Engineer: The target is adenosylmethionine decarboxylase from a Nanoarchaeota archaeon: MKVSKIDGQGNHLLLECYDGNFDSLNDENLIKNFLEILPSKLKLNKISEAQVVGYNKEELESGISGMIMMAESHISIHTYPKKNFAVADVFSCKEFNVEECLRILKNRFGFKKINKKLIVREYERD

The starting nanobody, numbered sequentially, is: QVQLQESGGGLVQSGGSLRLSCAASRNILSLDAIGWYRQAPGNQRELVASIIPFGSKKYVDSVKGRFTISRDIAENTVYLQMNSLNPEDTAVYYCKGTDIFLSVTFDYWGKGTQVTVSS

Modelled complex:
Amino acid sequence: MKVSKIDGQGNHLLLECYDGNFDSLNDENLIKNFLEILPSKLKLNKISEAQVVGYNKEELESGISGMIMMAESHISIHTYPKKNFAVADVFSCKEFNVEECLRILKNRFGFKKINKKLIVREYERD
Amino acid sequence: QVQLQESGGGLVQSGGSLRLSCAASRNILSLDAIGWYRQAPGNQRELVASIIPFGSKKYVDSVKGRFTISRDIAENTVYLQMNSLNPEDTAVYYCKGTDIFLSVTFDYWGKGTQVTVSS
Repeated sequence: MKVSKIDGQGNHLLLECYDGNFDSLNDENLIKNFLEILPSKLKLNKISEAQVVGYNKEELESGISGMIMMAESHISIHTYPKKNFAVADVFSCKEFNVEECLRILKNRFGFKKINKKLIVREYERD
Repeated sequence: QVQLQESGGGLVQSGGSLRLSCAASRNILSLDAIGWYRQAPGNQRELVASIIPFGSKKYVDSVKGRFTISRDIAENTVYLQMNSLNPEDTAVYYCKGTDIFLSVTFDYWGKGTQVTVSS
């Protein structure tokens, strides 16, 4: 009988998104909508409302940060509209379709180039 | 599911203008695309204009420069401004929304609104 398995495995997708649309990257409502729809598109279950914060009145460059929580998982995005750029993270204990994530980012923000890195995290058991 | 309701059709003389509206039952940014198709008697439905969430637009060649698609995201409404109308534009105009889920495309159609252009 086989008893071994790996518990607590996680997939962490790191994204650098280039040449996006300034107006969409600077739109809190569009970013909130993106975070609200992405979990279901990836067959993941959100457990919170998306939280989105602009910081153009801080002493930082203007941009928008957002995230949404899923069970033991999250999605985050940080936009730099003046640079047509964003970074995004998708971490999930479940497998998810990376290409669908990229398609949605391009459809919602107009990115022409996305660099990706997928890191598999394995938790020790016992 | 998305419900789409068109309005603004009617009878207009050649050279005139009409503005069509399409009210959506959910946030239009949640759709992968939304836009307008038309069907003249005896023909298949054809694309007229569409818009995707980040704002990129497409038009069929026969309406370029005369028709403009636009939207009001807060009102979940998409518009088609039709200028310099001619009798060949006579058709039933349908609002269409597209949602892609797990590589499957789901299309949603309104009931249509008649546009008649008299000479």

Analyst: Every structure and binding outcome here is computed, and none rests on experiment.

Engineer: The first round is P53A+D99L. Binder Pro53 in CDR2 rests against target Asn107 and Arg108, while Asp99 in CDR3 forms a salt bridge with target Lys41. Does predicted affinity improve?

Analyst: No, it is far poorer. No reliable complex emerges. Losing proline's rigidity or the charge that pairs with Lys41 could be responsible.

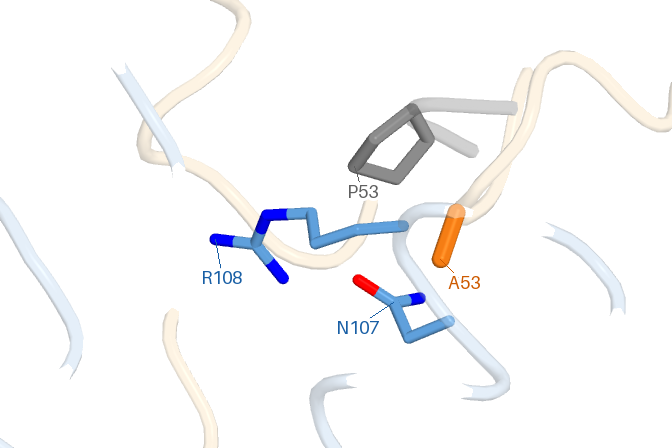
P53A laid onto the earlier pose near target Asn107 and Arg108, with the old side chain gray, the new one orange and target residues blue. These views use one predicted model apiece and draw its polar contacts as dashes; some don't hold up in repeat predictions, and the text doesn't count them.

Engineer: Next is S30I+T98I+F101V. Binder Ser30 in CDR1 hydrogen-bonds to target Asn33 and, through backbone, Arg108. In CDR3, Thr98 has no lasting contact and Phe101 leans on target Lys41. Is binding impaired?

Analyst: No, it's predicted to be preserved, so the incumbent stays. Ile30 loses those bonds, Ile98 remains uninvolved and Val101 still meets Lys41. A new backbone hydrogen bond between binder Leu102 and target Glu100 may compensate.

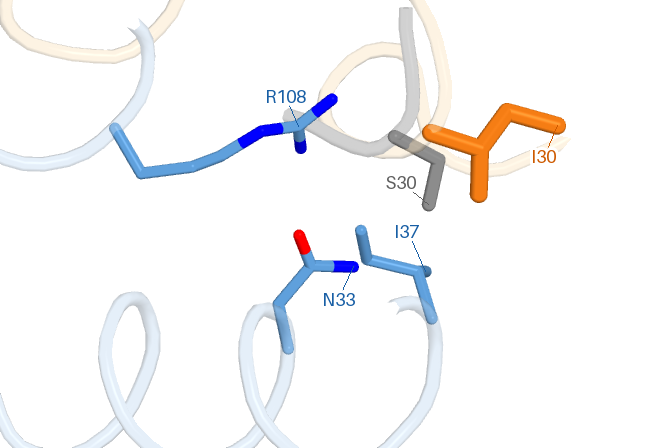
S30I beside target Asn33, Ile37 and Arg108.

Engineer: S56D+F101V pairs that valine with a change at binder Ser56, a CDR2 residue without steady contact. Does the variant hold on as well?

Analyst: Yes, and even better in the prediction, making it the incumbent. Val101 only grazes the target, Asp56 makes no steady contact, and the Leu102 bond reappears. Extra negative charge may suit this lysine- and arginine-rich surface, but neither substitution is isolated.

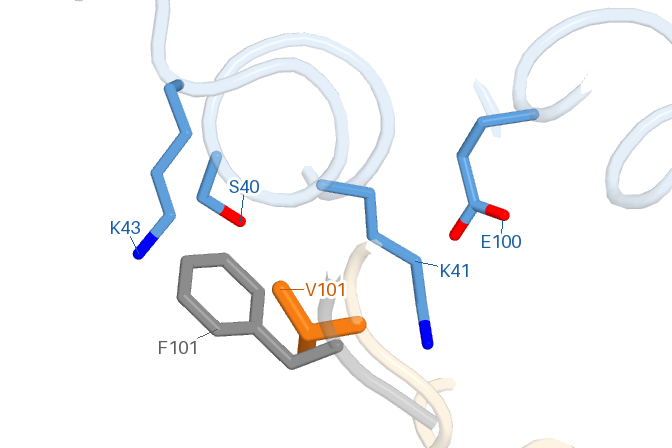
F101V near target Ser40, Lys41, Lys43 and Glu100.

Engineer: Assess F54N+V101D for gain or loss. Binder Phe54 in CDR2 lies against target Asn21, Arg108, Phe109 and Gly110, while Val101 skims Lys41, Lys43 and Glu100.

Analyst: Likely neither; predicted affinity holds and the incumbent stands. Asn54 adds hydrogen bonds involving target Asn21, Ser24, Lys106 and Asn107, and Asp101 forms a salt bridge with Lys43. These polar gains may merely repay the loss of greasy surface.

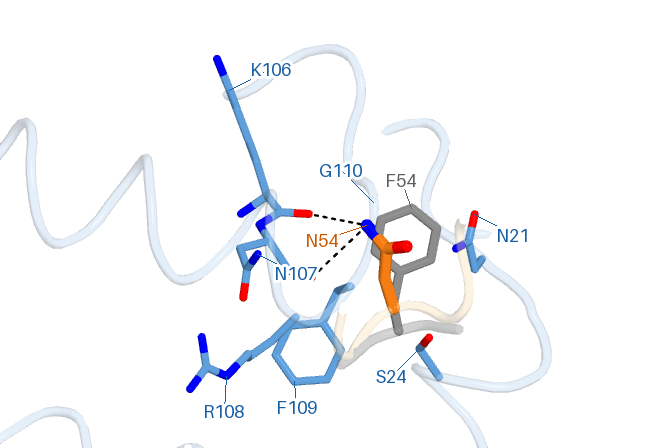
F54N among target Asn21, Ser24 and Lys106 through Gly110.

Engineer: Is S30N+I100V a weaker or stronger partner? Binder Ser30 bonds to target Asn33 and Arg108. Ile100 in CDR3 lies against target Arg103, with backbone hydrogen bonds to it and Lys41.

Analyst: Apparently neither, as modelled, so neither is kept. Asn30 retains only the Asn33 bond, and binder Leu29 loses touch with target Leu30. Val100 preserves isoleucine's contacts, which may explain the tolerance.

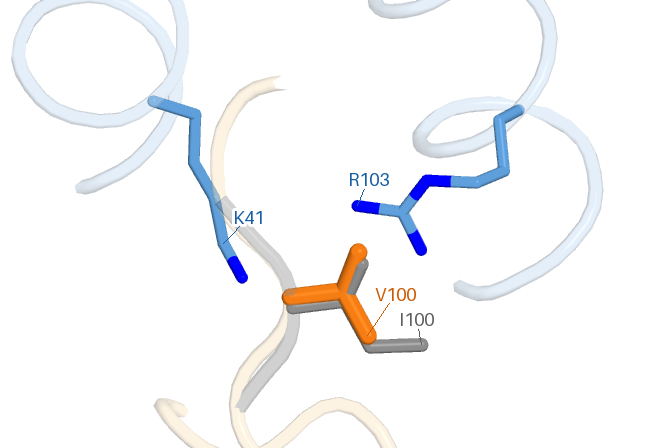
I100V beside target Lys41 and Arg103.

Engineer: S30D+L102G changes that serine along with binder Leu102, which touches target Lys43, Asn97 and Glu100. Does it give better affinity?

Analyst: Yes, better predicted affinity, and both enter the incumbent. Asp30 keeps serine's bonds, contacts target Ile37 and adds a backbone hydrogen bond with Lys41. Gly102 bonds to Lys41 backbone to backbone. Binder Leu31 and Ser103 gain bonds to target Arg108 and Glu100, respectively, though Ile100 loses its bond to Arg103. Glycine may let CDR3 settle closer, while aspartate suits the positive surroundings.

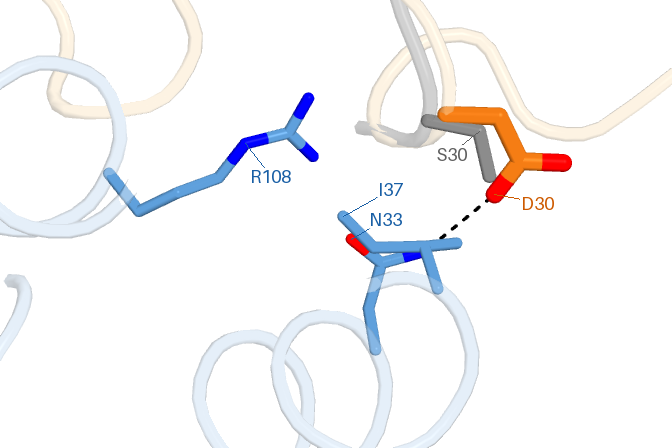
S30D beside target Asn33, Ile37 and Arg108.

Engineer: L29F+D30A+D32E alters that aspartate and its CDR1 neighbours. Leu29 touches target Asn33 and has a backbone bond with Arg108. Asp32 forms salt bridges with target Lys41, Arg103 and Arg108, plus a backbone bond with Asn107. Is binding impaired?

Analyst: Yes, severely, in the prediction. The variant finds no dependable placement. Alanine cannot make Asp30's side-chain bond, and the larger residues may not fit, but the effects are inseparable.

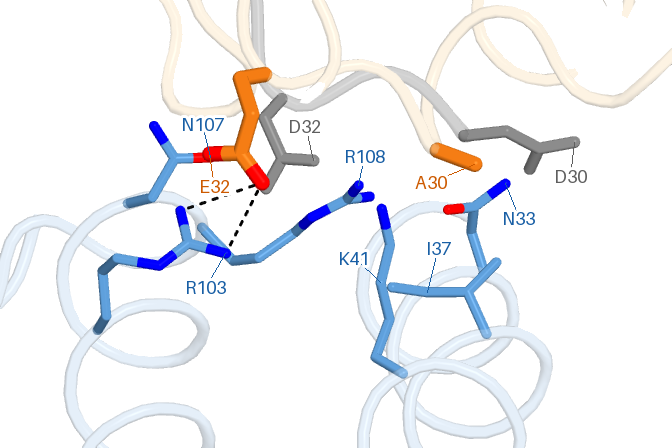
D30A and D32E near target Asn33, Lys41, Arg103 and Arg108.

Engineer: With L29I+P53F, binder Leu29 meets target Asn33 and Arg108 beforehand, and Pro53 meets Asn107 and Arg108. Does it still hold on as well?

Analyst: No, it is expected to hold on far less well. Its docking is unresolved. Replacing Pro53 has now accompanied a collapse with both a small and a large side chain, suggesting the ring matters, though it never changes alone.

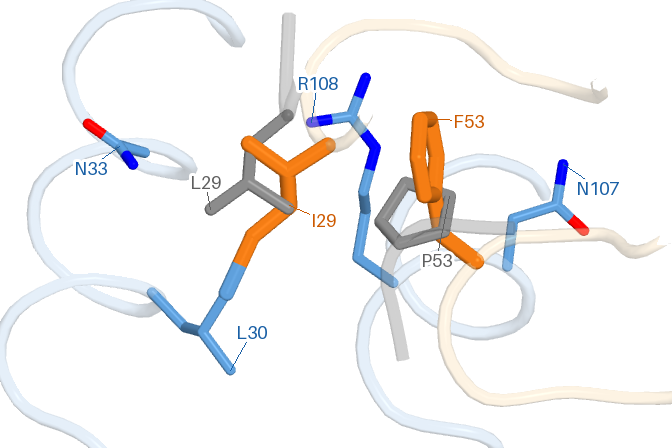
L29I and P53F near target Leu30, Asn33, Asn107 and Arg108.

Engineer: Is D32E+D99E+I100F likely to gain or lose affinity? Both binder aspartates pair with target Lys41, Asp32 also pairs with Arg103 and Arg108, and Ile100 rests against Arg103.

Analyst: It is predicted to lose a great deal, with no trustworthy bound arrangement. Glutamate keeps the charge but reaches farther, so salt-bridge geometry may matter. Phe100 could also contribute.

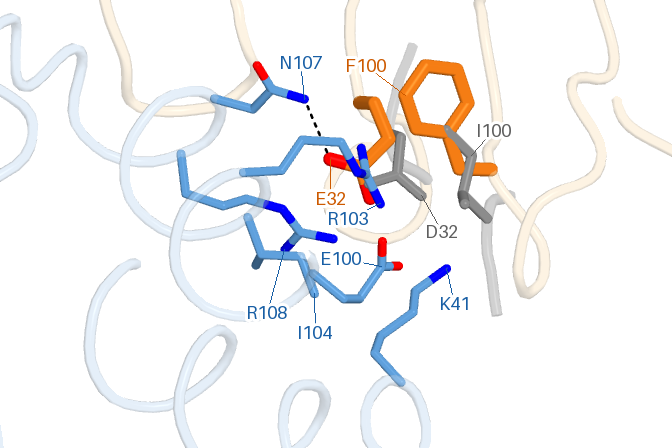
D32E and I100F near target Lys41, Arg103, Ile104 and Arg108.

Engineer: Is F54N+V104D weaker or stronger? Binder Phe54 covers target Asn21 and Arg108 through Gly110, with a backbone bond to Asn107. Val104 in CDR3 has no stable contact.

Analyst: Apparently neither, by prediction, leaving the incumbent in place. Asn54 rebuilds its polar network, Asp104 brushes target Lys43, and binder Ser103 loses its bond to target Glu100. Hydrogen bonding again seems able to stand in for the aromatic ring.

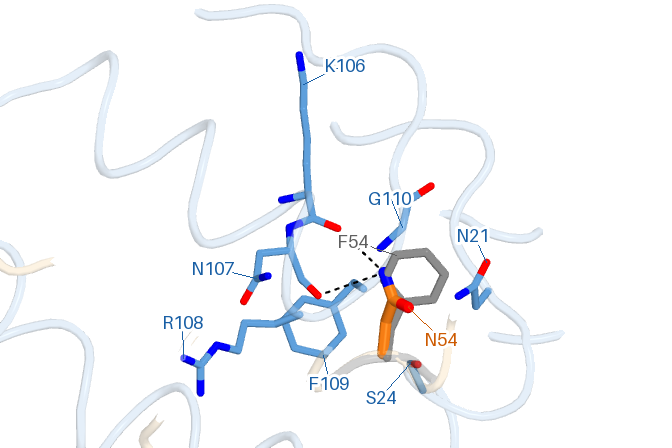
F54N beside target Asn21, Ser24, Lys106 and Asn107.

Engineer: In D30Y+V101F, binder Asp30 starts out touching target Asn33, Ile37, Lys41 and Arg108, while Val101 grazes Ser40 and Lys41. Is affinity better?

Analyst: No, computed affinity is far poorer, and no convincing complex forms. The starting design accommodates Phe101, so suspicion falls on tyrosine crowding the target helix, although the altered CDR3 might no longer accept phenylalanine.

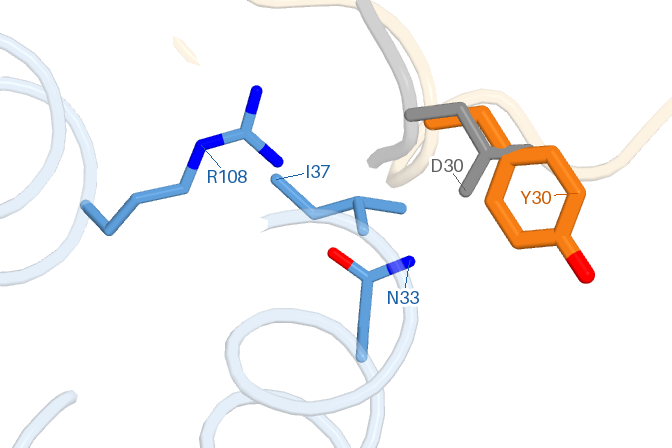
D30Y laid onto the earlier pose near target Asn33, Ile37 and Arg108.

Engineer: D32E+I52P+F54I changes the salt-bridging binder Asp32, CDR2's Ile52, which skims target Asn107, and Phe54, which covers Arg108 through Gly110. Is binding impaired?

Analyst: Yes, it's predicted to be badly impaired. The binding mode becomes uncertain. D32E recurs in a collapse, but a proline directly before Pro53 could also distort CDR2.

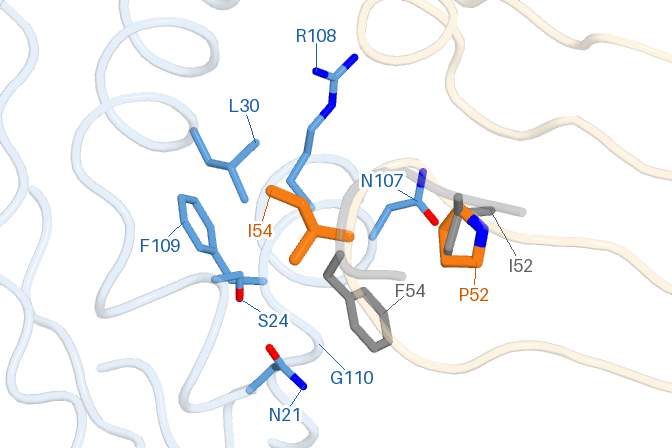
F54I and I52P near target Asn21, Asn107, Arg108 and Phe109.

Engineer: For D32Y+I100E, binder Asp32 engages target Lys41, Arg103 and Arg108, and Ile100 lies beside Arg103. Does the variant hold on as well?

Analyst: No, modelled binding is much weaker, without a credible pose. Tyrosine removes the charge within that basic cluster, and an acid at binder position 100 apparently cannot make up for it.

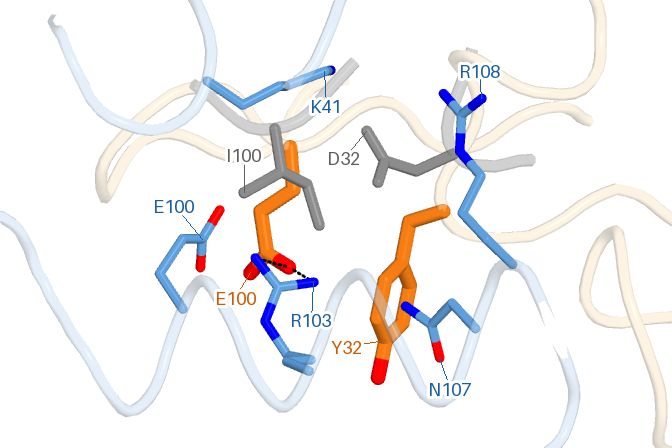
D32Y and I100E near target Lys41, Glu100, Arg103 and Arg108.

Engineer: Assess I100W+V104D+F106Y. Binder Ile100 touches target Arg103 and has a backbone bond with Lys41. Its CDR3 neighbours Val104 and Phe106 lack steady contacts.

Analyst: It is predicted to gain affinity and becomes the incumbent. Trp100 keeps the Lys41 bond and spreads across target Arg103, Ile104 and Asn107. Asp104 grazes target Lys43, and Tyr106 stays clear. Binder Ser103 now bonds to target Glu100 through backbone, while Asp32 loses its Arg103 salt bridge. Tryptophan's broad coverage of the helix is the plausible cause, though it is not isolated.

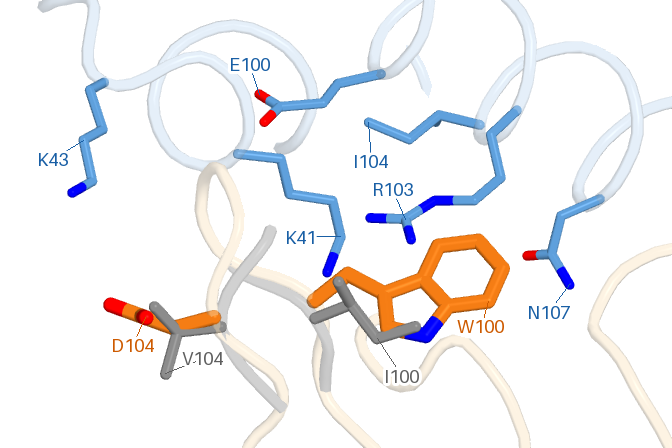
I100W and V104D near target Lys43, Arg103, Ile104 and Asn107.

Engineer: Is P53D+F54N+W100F a weaker or stronger partner? Binder Pro53 and Phe54 lie along the target's Asn107 to Gly110 stretch, and Trp100 covers its Arg103, Ile104 and Asn107.

Analyst: Much weaker, the prediction suggests, with no settled pose. Asn54 is tolerated in earlier rounds, which points toward losing Pro53 or shrinking Trp100.

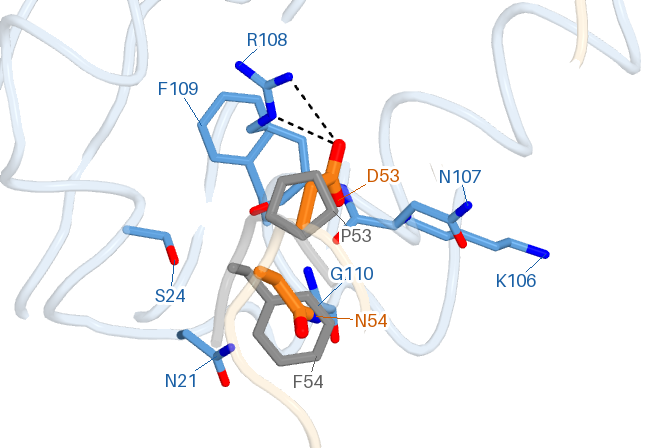
F54N and P53D near target Asn21, Asn107, Arg108 and Phe109.

Engineer: With F54W+G102A, binder Phe54 starts against target Asn21 and Arg108 through Gly110, and Gly102 bonds to Lys41's backbone. Does affinity improve?

Analyst: No, predicted affinity is about equal, so the incumbent remains. Trp54 keeps those contacts and adds Asn107. Ala102 keeps its bond and touches target Lys43, but binder Ser103 loses its bond to target Glu100. The gains and loss may cancel.

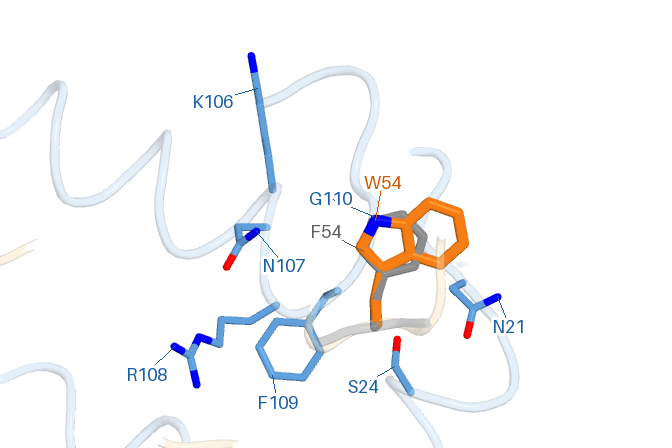
F54W among target Asn21, Ser24 and Lys106 through Gly110.

Engineer: Which design is best overall?

Analyst: The one carrying S30D+S56D+I100W+F101V+L102G+V104D+F106Y, predicted to bind far better than the start through a confidently modelled interface: QVQLQESGGGLVQSGGSLRLSCAASRNILDLDAIGWYRQAPGNQRELVASIIPFGDKKYVDSVKGRFTISRDIAENTVYLQMNSLNPEDTAVYYCKGTDWVGSDTYDYWGKGTQVTVSS

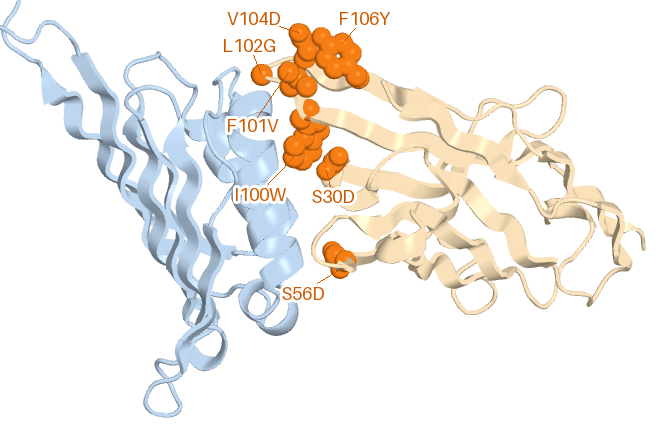
The final complex, with the target pale blue, the binder pale orange and side chains differing from the start as orange spheres.

Engineer: What does this target want from a binder?

Analyst: The predictions favor short acidic side chains facing a basic, largely helical surface: binder Asp32 against target Lys41 and Arg108, Asp99 against Lys41, and Asp30 bonding to Asn33. They favor Pro53 beside target Asn107 and Arg108, tryptophan at binder position 100 across the Arg103 helix, and glycine or alanine at 102, where the backbone meets Lys41. Binder position 54 accepts an aromatic ring or asparagine.

They argue against replacing binder Leu29, Asp32, Pro53 or Asp99, even lengthening those aspartates to glutamate, and against tyrosine at 30. Each warning comes from combined substitutions, so individual blame remains an inference.